User: Which surface of the target does the binder cover? The target is a growth inhibitor from Clostridia, and the binder is a nanobody.

Target sequence: MTKFEPGEVVLVPFPFSDLTGVKKRPALVLADIEGGHEIICLMLTSVQMKSEKYEYNIASWKEAGLLKPTVARIHRLFTLNQNMVHKKLGRLAAEEYTIILQRVINLLTYKI

Starting nanobody: EVQLVESGGGLVQAGGSLRLSCVASGITIRNKAMAWYRQPPGNERDWVATIFRENTAYADSVKGRFTVSRDNAKNTLYLQMNSLEPEDTATYYCWDPRNMIWGQGTLVTVSS

Predicted complex (target, then binder):
Amino acid sequence: MTKFEPGEVVLVPFPFSDLTGVKKRPALVLADIEGGHEIICLMLTSVQMKSEKYEYNIASWKEAGLLKPTVARIHRLFTLNQNMVHKKLGRLAAEEYTIILQRVINLLTYKI
Amino acid sequence: EVQLVESGGGLVQAGGSLRLSCVASGITIRNKAMAWYRQPPGNERDWVATIFRENTAYADSVKGRFTVSRDNAKNTLYLQMNSLEPEDTATYYCWDPRNMIWGQGTLVTVSS
Repeated sequence: MTKFEPGEVVLVPFPFSDLTGVKKRPALVLADIEGGHEIICLMLTSVQMKSEKYEYNIASWKEAGLLKPTVARIHRLFTLNQNMVHKKLGRLAAEEYTIILQRVINLLTYKI
Repeated sequence: EVQLVESGGGLVQAGGSLRLSCVASGITIRNKAMAWYRQPPGNERDWVATIFRENTAYADSVKGRFTVSRDNAKNTLYLQMNSLEPEDTATYYCWDPRNMIWGQGTLVTVSS
């Protein structure tokens, strides 16, 4: 089985319920769940929103293997069976990954 | 203590240009992710541009007209704004996404 590492950018099916779908969406790997064959991902999209609270606009998107300027949706986490990943596209630069990860952590711990 | 101080705003006629500056202290901005946001009167803050190392990304509404850059020796982030339009009227903020620190903002008013 191919291992996935935090910070990798992968191409996944959209929507989750249709394995034969032709629509694919980039996602950022946050965690590989040992023994469960699952990964935790964050949604990536080329559609910009006017909400600084829930998005991070990636500067180094081209180097990460993305085809267009891309936004990380800080609140759009999901779990995916790793056999549904179509391909690895690249890896996000470590500083931008750290910024995104910290944003997710801050969101999840807001009132703790 | 991290501080970001914007300057260079003012009143300018449509079609004109301005260069905004953001002087950082308490951090070194060299190679770090930094961003510009703007808040039009009565609206939420909108993303304008991000810079990380030599990579830049821009909102569609400013692409081709605005350029983000930095001067590492002066620890200063810049936003060059050309072909200004009345809809560019806003308070412009410098943002450090890692520390989640905003500047105080500098007002840009574009008149017909």

Model: The surface in question spans helices, a short stretch of strand and nearby loops, with a mix of charged, polar and hydrophobic side chains. Every structure and binding outcome here is computed, not measured. Numbering runs sequentially along each chain, without an antibody scheme. Each trial edits the best nanobody so far, the incumbent, and is compared with it.

User: I only have budget for variants that improve binding. Does Ala33Pro in CDR1 with Phe52Ser in CDR2 qualify?

Model: The starting nanobody has no reliable placement on the target, so its residues have no known partners. The pair doesn't qualify; predicted binding goes down, and the placement stays uncertain.

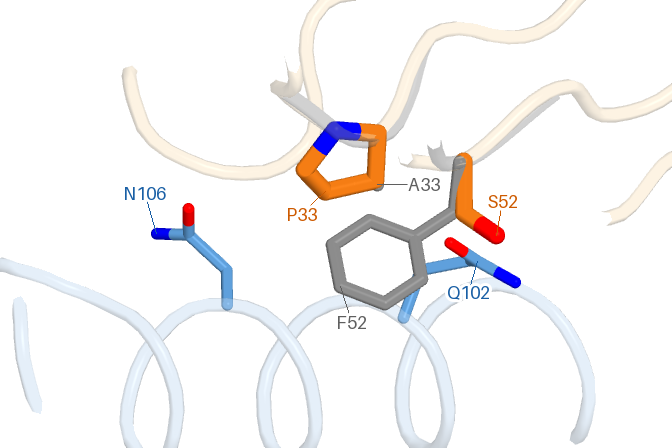
Ala33Pro and Phe52Ser near target Gln102 and Asn106, with old side chains in gray, new ones in orange and target residues in blue. Here and below, any dashes link polar atoms that lie close in one sampled model; the text goes by what most predictions agree on, which may be fewer bonds.

User: Evaluate Phe52Met with Ala59Leu, both in CDR2: better binder, worse binder, or equivalent?

Model: A worse binder, by prediction. Trading a ring for a flexible chain and enlarging an alanine yields no dependable pose from which to read a cause.

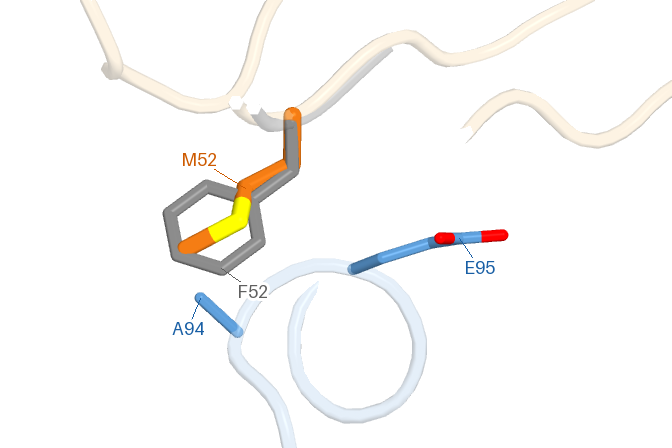
Phe52Met near target Ala94 and Glu95.

User: Does Thr50Tyr in CDR2 with Arg98Ser in CDR3 enhance binding?

Model: No, it reduces predicted binding. With a ring added and a positive charge removed, the nanobody still finds no clear seat.

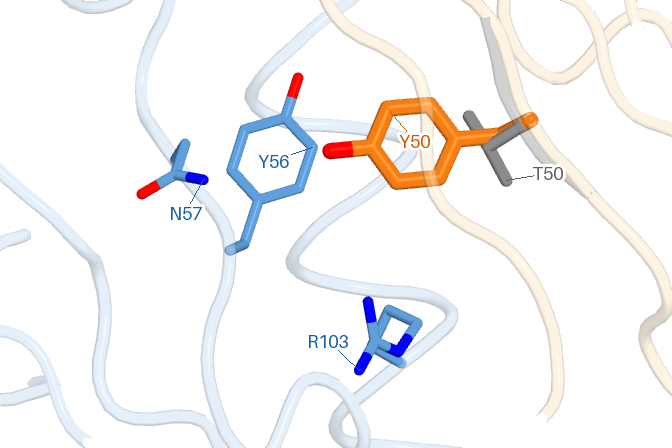
Thr50Tyr near target Tyr56, Asn57 and Arg103.

User: Pick the word for binding with Phe52Arg and Arg98Asn: stronger or weaker?

Model: Weaker, as modelled. The pair effectively moves a positive charge from CDR3 to CDR2, but no trustworthy contacts explain the loss.

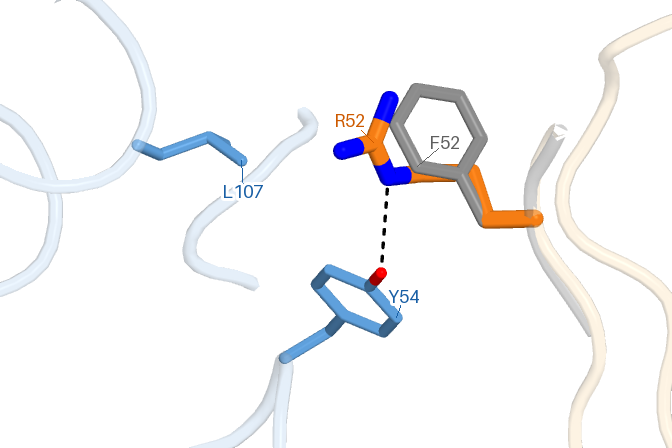
Phe52Arg near target Tyr54 and Leu107.

User: How does Phe52Trp with Thr56Val compare with the incumbent in affinity?

Model: It is predicted to fall short. CDR2 becomes bulkier and more hydrophobic without gaining a well-defined fit.

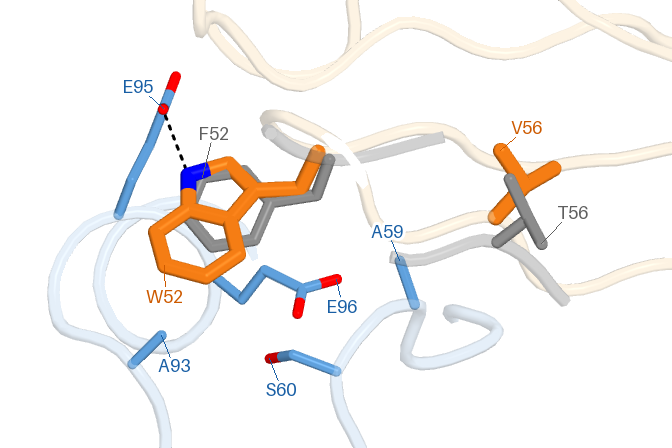
Phe52Trp and Thr56Val near target Ala59, Ser60, Ala93, Glu95 and Glu96.

User: Does Asn31Tyr in CDR1 with Thr50Phe earn a place in my budget?

Model: It doesn't; computed binding goes down. Two small polar side chains become aromatic, and the docking remains unresolved.

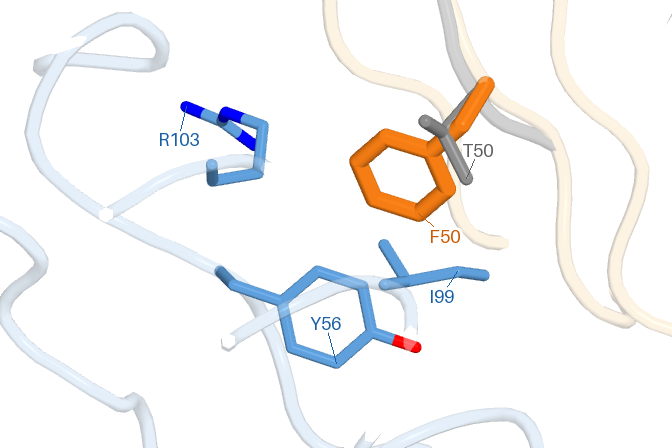
Thr50Phe near target Tyr56, Ile99 and Arg103.

User: Is Lys32Arg in CDR1 with Phe52Arg better, worse or equivalent?

Model: Worse, in the prediction. The loops gain net positive charge, though the pose is too uncertain to say whether that matters.

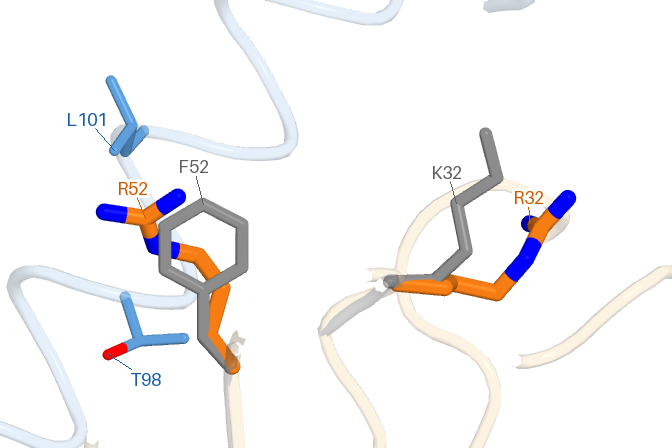
Lys32Arg and Phe52Arg near target Thr98 and Leu101.

User: Does Asn31Trp with Arg98Tyr enhance binding?

Model: No, it is expected to reduce it. Large rings in CDR1 and CDR3 bring no credible interface, and the starting design remains the incumbent.

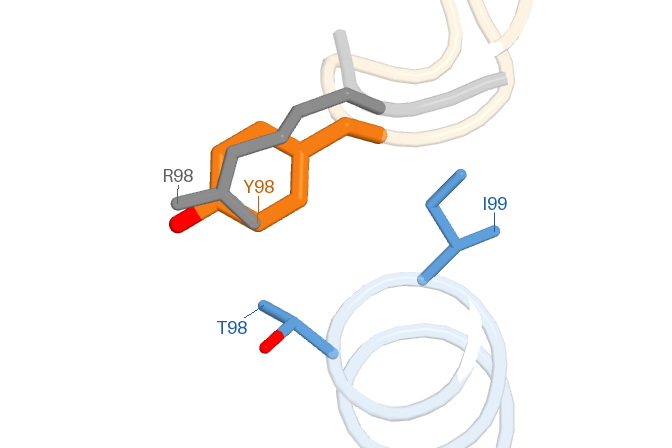
Arg98Tyr near target Thr98 and Ile99.

User: Ala57Asn in CDR2 with Pro97Glu in CDR3: stronger or weaker?

Model: Far stronger, by prediction, and both edits carry forward. There is now a defined pose. Binder Asn57 hydrogen-bonds to the backbone of target Ile58. Binder Glu97 lies against target Tyr56 and Ile99, and makes both a salt bridge and a backbone hydrogen bond to target Arg103.

Each loop plausibly gains an anchor. Asparagine offers an amide that alanine lacks, while glutamate supplies a complementary charge and frees the backbone from proline's ring. The edits arrive together, so neither gets sole credit.

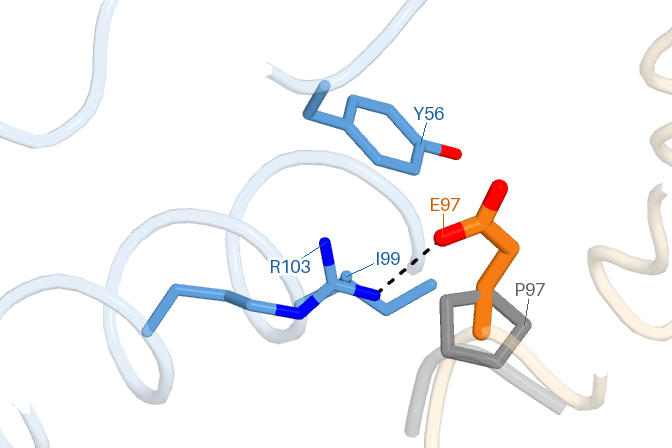
Pro97Glu near target Tyr56, Ile99 and Arg103.

User: How does Lys32Arg with Asn55Asp compare with this incumbent? Binder Lys32 grazes target Glu95, and binder Asn55, in CDR2, rests on target Ala59 and Ser60.

Model: It falls far short in predicted affinity, and the pose becomes unreliable. Both edits look mild, although aspartate adds a negative charge at the interface. There are no new contacts to show which change matters.

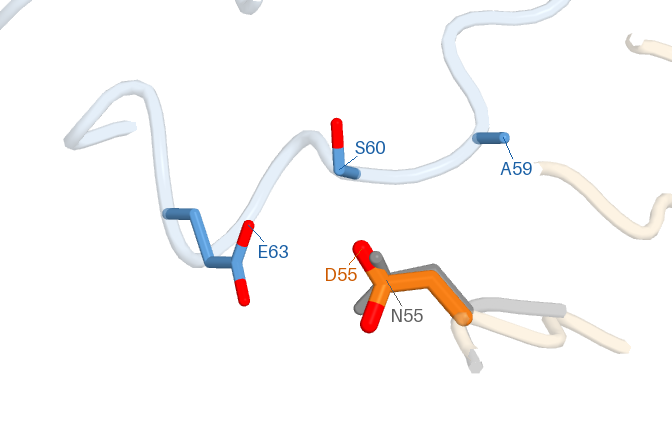
Asn55Asp near target Ala59, Ser60 and Glu63.

User: Does Phe52Ser with Arg98Leu qualify for the budget? Binder Phe52 sits against target Ser60, Ala93, Glu95 and Glu96. Binder Arg98 forms a salt bridge with target Glu95 and leans on target Ile99.

Model: It doesn't; modelled binding drops sharply. Of the ring's partners, serine keeps only target Glu96. Leucine meets target Ile99 and Gln102 but cannot form the salt bridge. Losing broad packing and a charge pair together probably outweighs what leucine adds.

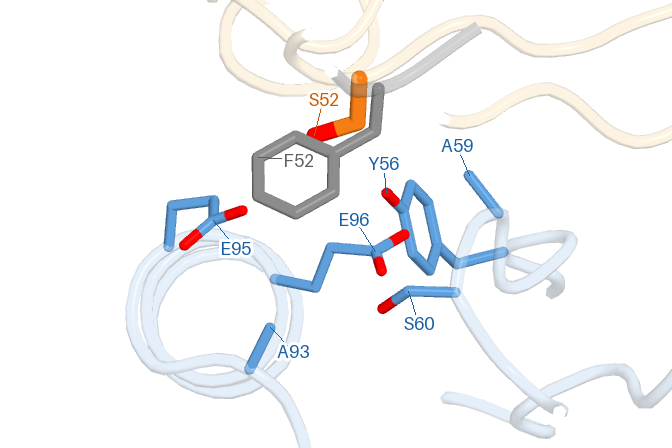
Phe52Ser near target Tyr56, Ala59, Ser60, Ala93, Glu95 and Glu96.

User: Evaluate Thr50Asp with Ala59Met. Binder Thr50 lightly touches target Asn57 and Ala59, while the binder's own Ala59 just reaches target Gln48.

Model: A worse binder, as computed. The nanobody docks differently, with aspartate brushing target Tyr56, Ile99 and Arg103 and methionine finding no stable partner. The incumbent's arrangement may not accommodate the added charge or bulk.

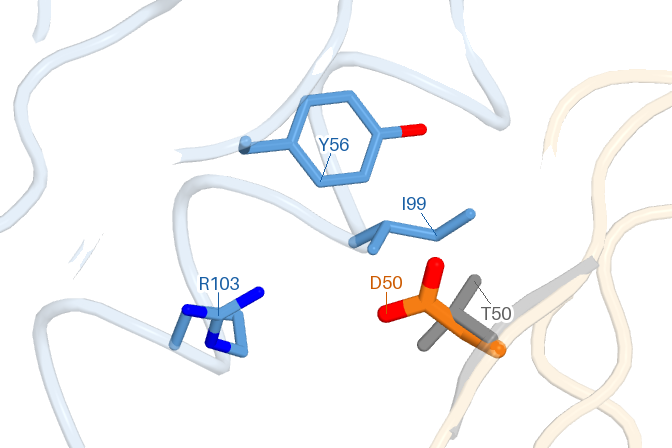
Thr50Asp near target Tyr56, Ile99 and Arg103.

User: Does Phe52Ser with Glu97Pro enhance binding? The ring covers the patch around target Ala93 and Glu96, and the glutamate engages target Tyr56, Ile99 and Arg103.

Model: No, it greatly reduces predicted binding, and no convincing pose remains. Restoring proline removes the charge that pairs with target Arg103, while serine strips away the ring. Binder Asn57 apparently cannot hold the arrangement once both are gone.

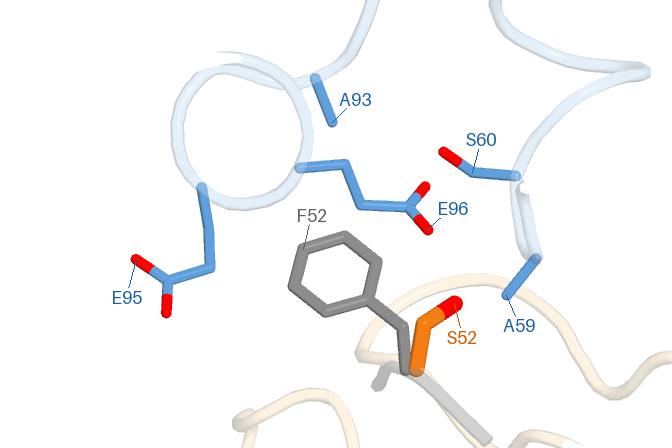
Phe52Ser near target Ala59, Ser60, Ala93, Glu95 and Glu96.

User: Arg98Lys with Met100Gln, both in CDR3: stronger or weaker? The arginine contacts target Glu95 and Ile99, and the methionine lies against target Arg103.

Model: Weaker, in the model, and the pose shifts. Lysine only skims target Glu95, and glutamine has no lasting contact. Keeping the positive charge is not enough in this pair, which suggests a role for arginine's broad tip, methionine's nonpolar packing, or both.

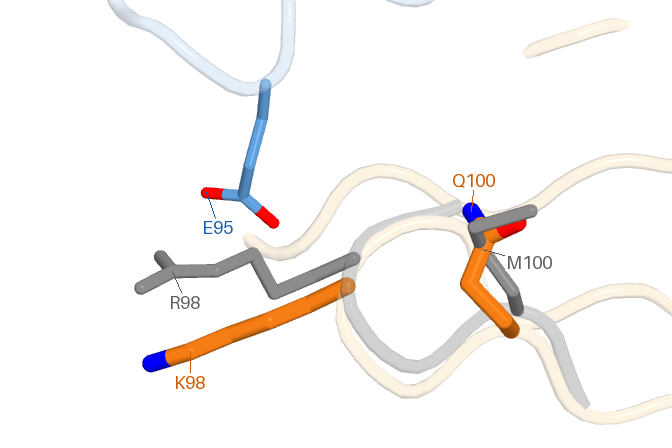
Arg98Lys and Met100Gln with target Glu95.

User: How does Asn55Asp with Thr56Leu compare? Binder Asn55 rests on target Ala59 and Ser60, and binder Thr56 makes faint contact with that same alanine.

Model: Its expected affinity falls far below the incumbent's, with no dependable placement. A new charge beside a larger hydrophobic side chain might disturb CDR2, but no contacts confirm that.

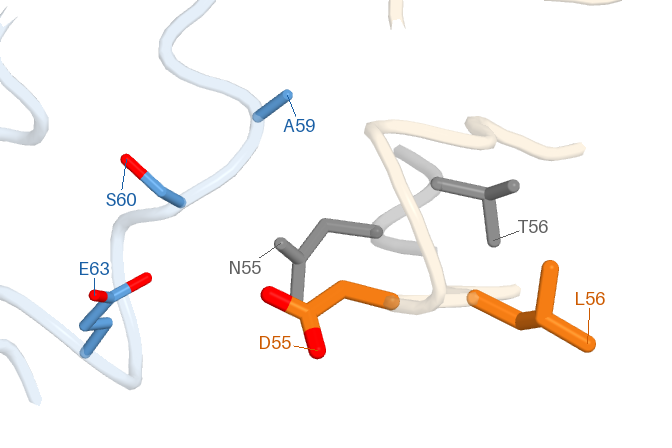
Asn55Asp and Thr56Leu near target Ala59, Ser60 and Glu63.

User: Is Ala59Val with Trp95Gly worth my budget? Binder Ala59 grazes target Gln48, and binder Trp95, in CDR3, grazes target Arg103.

Model: It isn't; predicted binding falls steeply. The nanobody sits differently, and neither new residue keeps a target contact. The lost contacts are slight, so the cause may be internal: replacing tryptophan with glycine could remove support from the base of CDR3. The valine may also contribute.

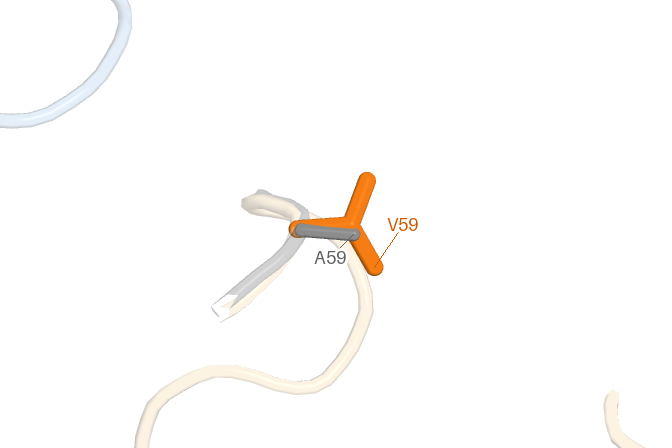
Ala59Val, with no target residue close enough to draw.

User: Evaluate Asn55Asp with Trp95Tyr. Again, the asparagine sits on target Ala59 and Ser60, and the tryptophan just reaches target Arg103.

Model: A better binder, by prediction, so both edits join the incumbent. Binder Asp55 keeps the packing and adds a hydrogen bond to target Ser60, despite the like charge of target Glu63 nearby. Binder Tyr95 still only brushes target Arg103. Elsewhere, binder Tyr58 and Asp60 gain backbone hydrogen bonds to target Gln48, and binder Arg98 settles against target Thr98.

Asn55Asp also appears in two large predicted losses, so its value seems to depend on its companions. Perhaps the smaller aromatic ring lets the interface settle in a way that suits the aspartate.

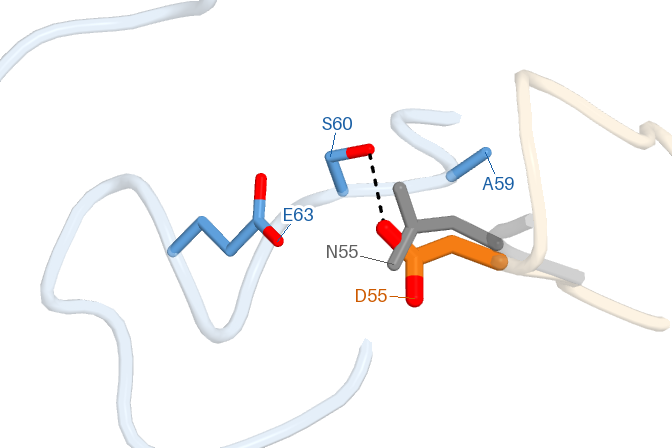
Asn55Asp near target Ala59, Ser60 and Glu63.

User: Does Ala33Phe with Ala59Arg enhance binding? Binder Ala33 lightly touches target Tyr56 and Ile99, and binder Ala59 skims target Gln48.

Model: No, computed binding is greatly reduced, and the pose is no longer reliable. Both alanines become much larger residues, so crowding is a reasonable guess. A light contact need not mean there is room to fill.

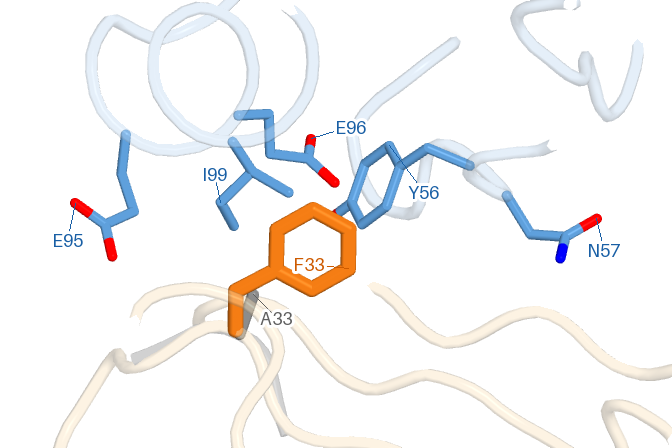
Ala33Phe near target Tyr56, Asn57, Glu95, Glu96 and Ile99.

User: Lys32Arg with Tyr58Trp: stronger or weaker? Binder Lys32 grazes target Glu95, and binder Tyr58, in CDR2, has a backbone hydrogen bond to target Gln48.

Model: Stronger, as predicted, and both edits are kept. Arginine and tryptophan make the same contacts as their predecessors. The gains lie elsewhere: binder Ala33 forms a backbone hydrogen bond to target Glu95, and binder Thr50 presses against target Tyr56. The benefit may therefore be indirect, through small adjustments of the loops. Lys32Arg also appears in losing pairs, so it cannot be called helpful by itself.

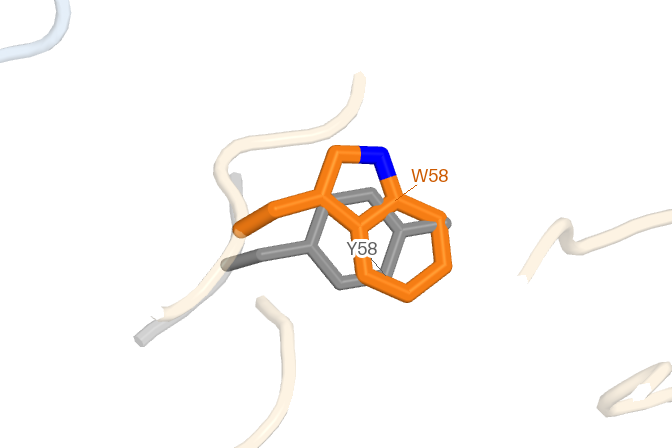
Tyr58Trp, with no target residue close enough to draw.

User: Which design is best overall?

Model: The one carrying Lys32Arg, Asn55Asp, Ala57Asn, Tyr58Trp, Trp95Tyr and Pro97Glu. It is predicted to bind far better than the start, with a confidently modelled interface.

Final nanobody: EVQLVESGGGLVQAGGSLRLSCVASGITIRNRAMAWYRQPPGNERDWVATIFREDTNWADSVKGRFTVSRDNAKNTLYLQMNSLEPEDTATYYCYDERNMIWGQGTLVTVSS

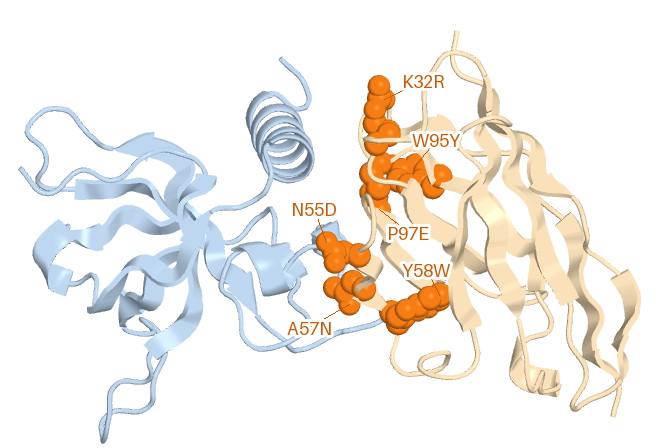
The whole final complex, with the target in pale blue, the binder in pale orange and side chains that differ from the start as orange spheres.

User: What does this target want from a binder?

Model: The predictions favor complementary charges in CDR3: binder Glu97 for target Arg103 and binder Arg98 for target Glu95, both long enough to pack against target Ile99 too.

In CDR2, they favor phenylalanine at 52 against target Ala93, Glu95 and Glu96, and asparagine at 57 to hydrogen-bond with the backbone of target Ile58 and Thr70. Compact residues fit nearby, with binder Thr50 against target Tyr56 and Asn57, and binder Ala33 making a backbone hydrogen bond to target Glu95. Binder Asp55 bonds to target Ser60, but is favored only alongside binder Tyr95.

Binder Trp58 and framework Asp60 hold target Gln48 through backbone hydrogen bonds. The binder's framework also supplies Asp46 for a salt bridge with target Lys50, and Trp47 to cover target Asn57, though no trial tests those positions.

The predictions argue against bulk at binder positions 33 and 59, aspartate at 50, serine at 52, glycine at 95, and giving up either CDR3 salt bridge. Each of these lessons comes from paired edits, so each may depend on the surrounding sequence.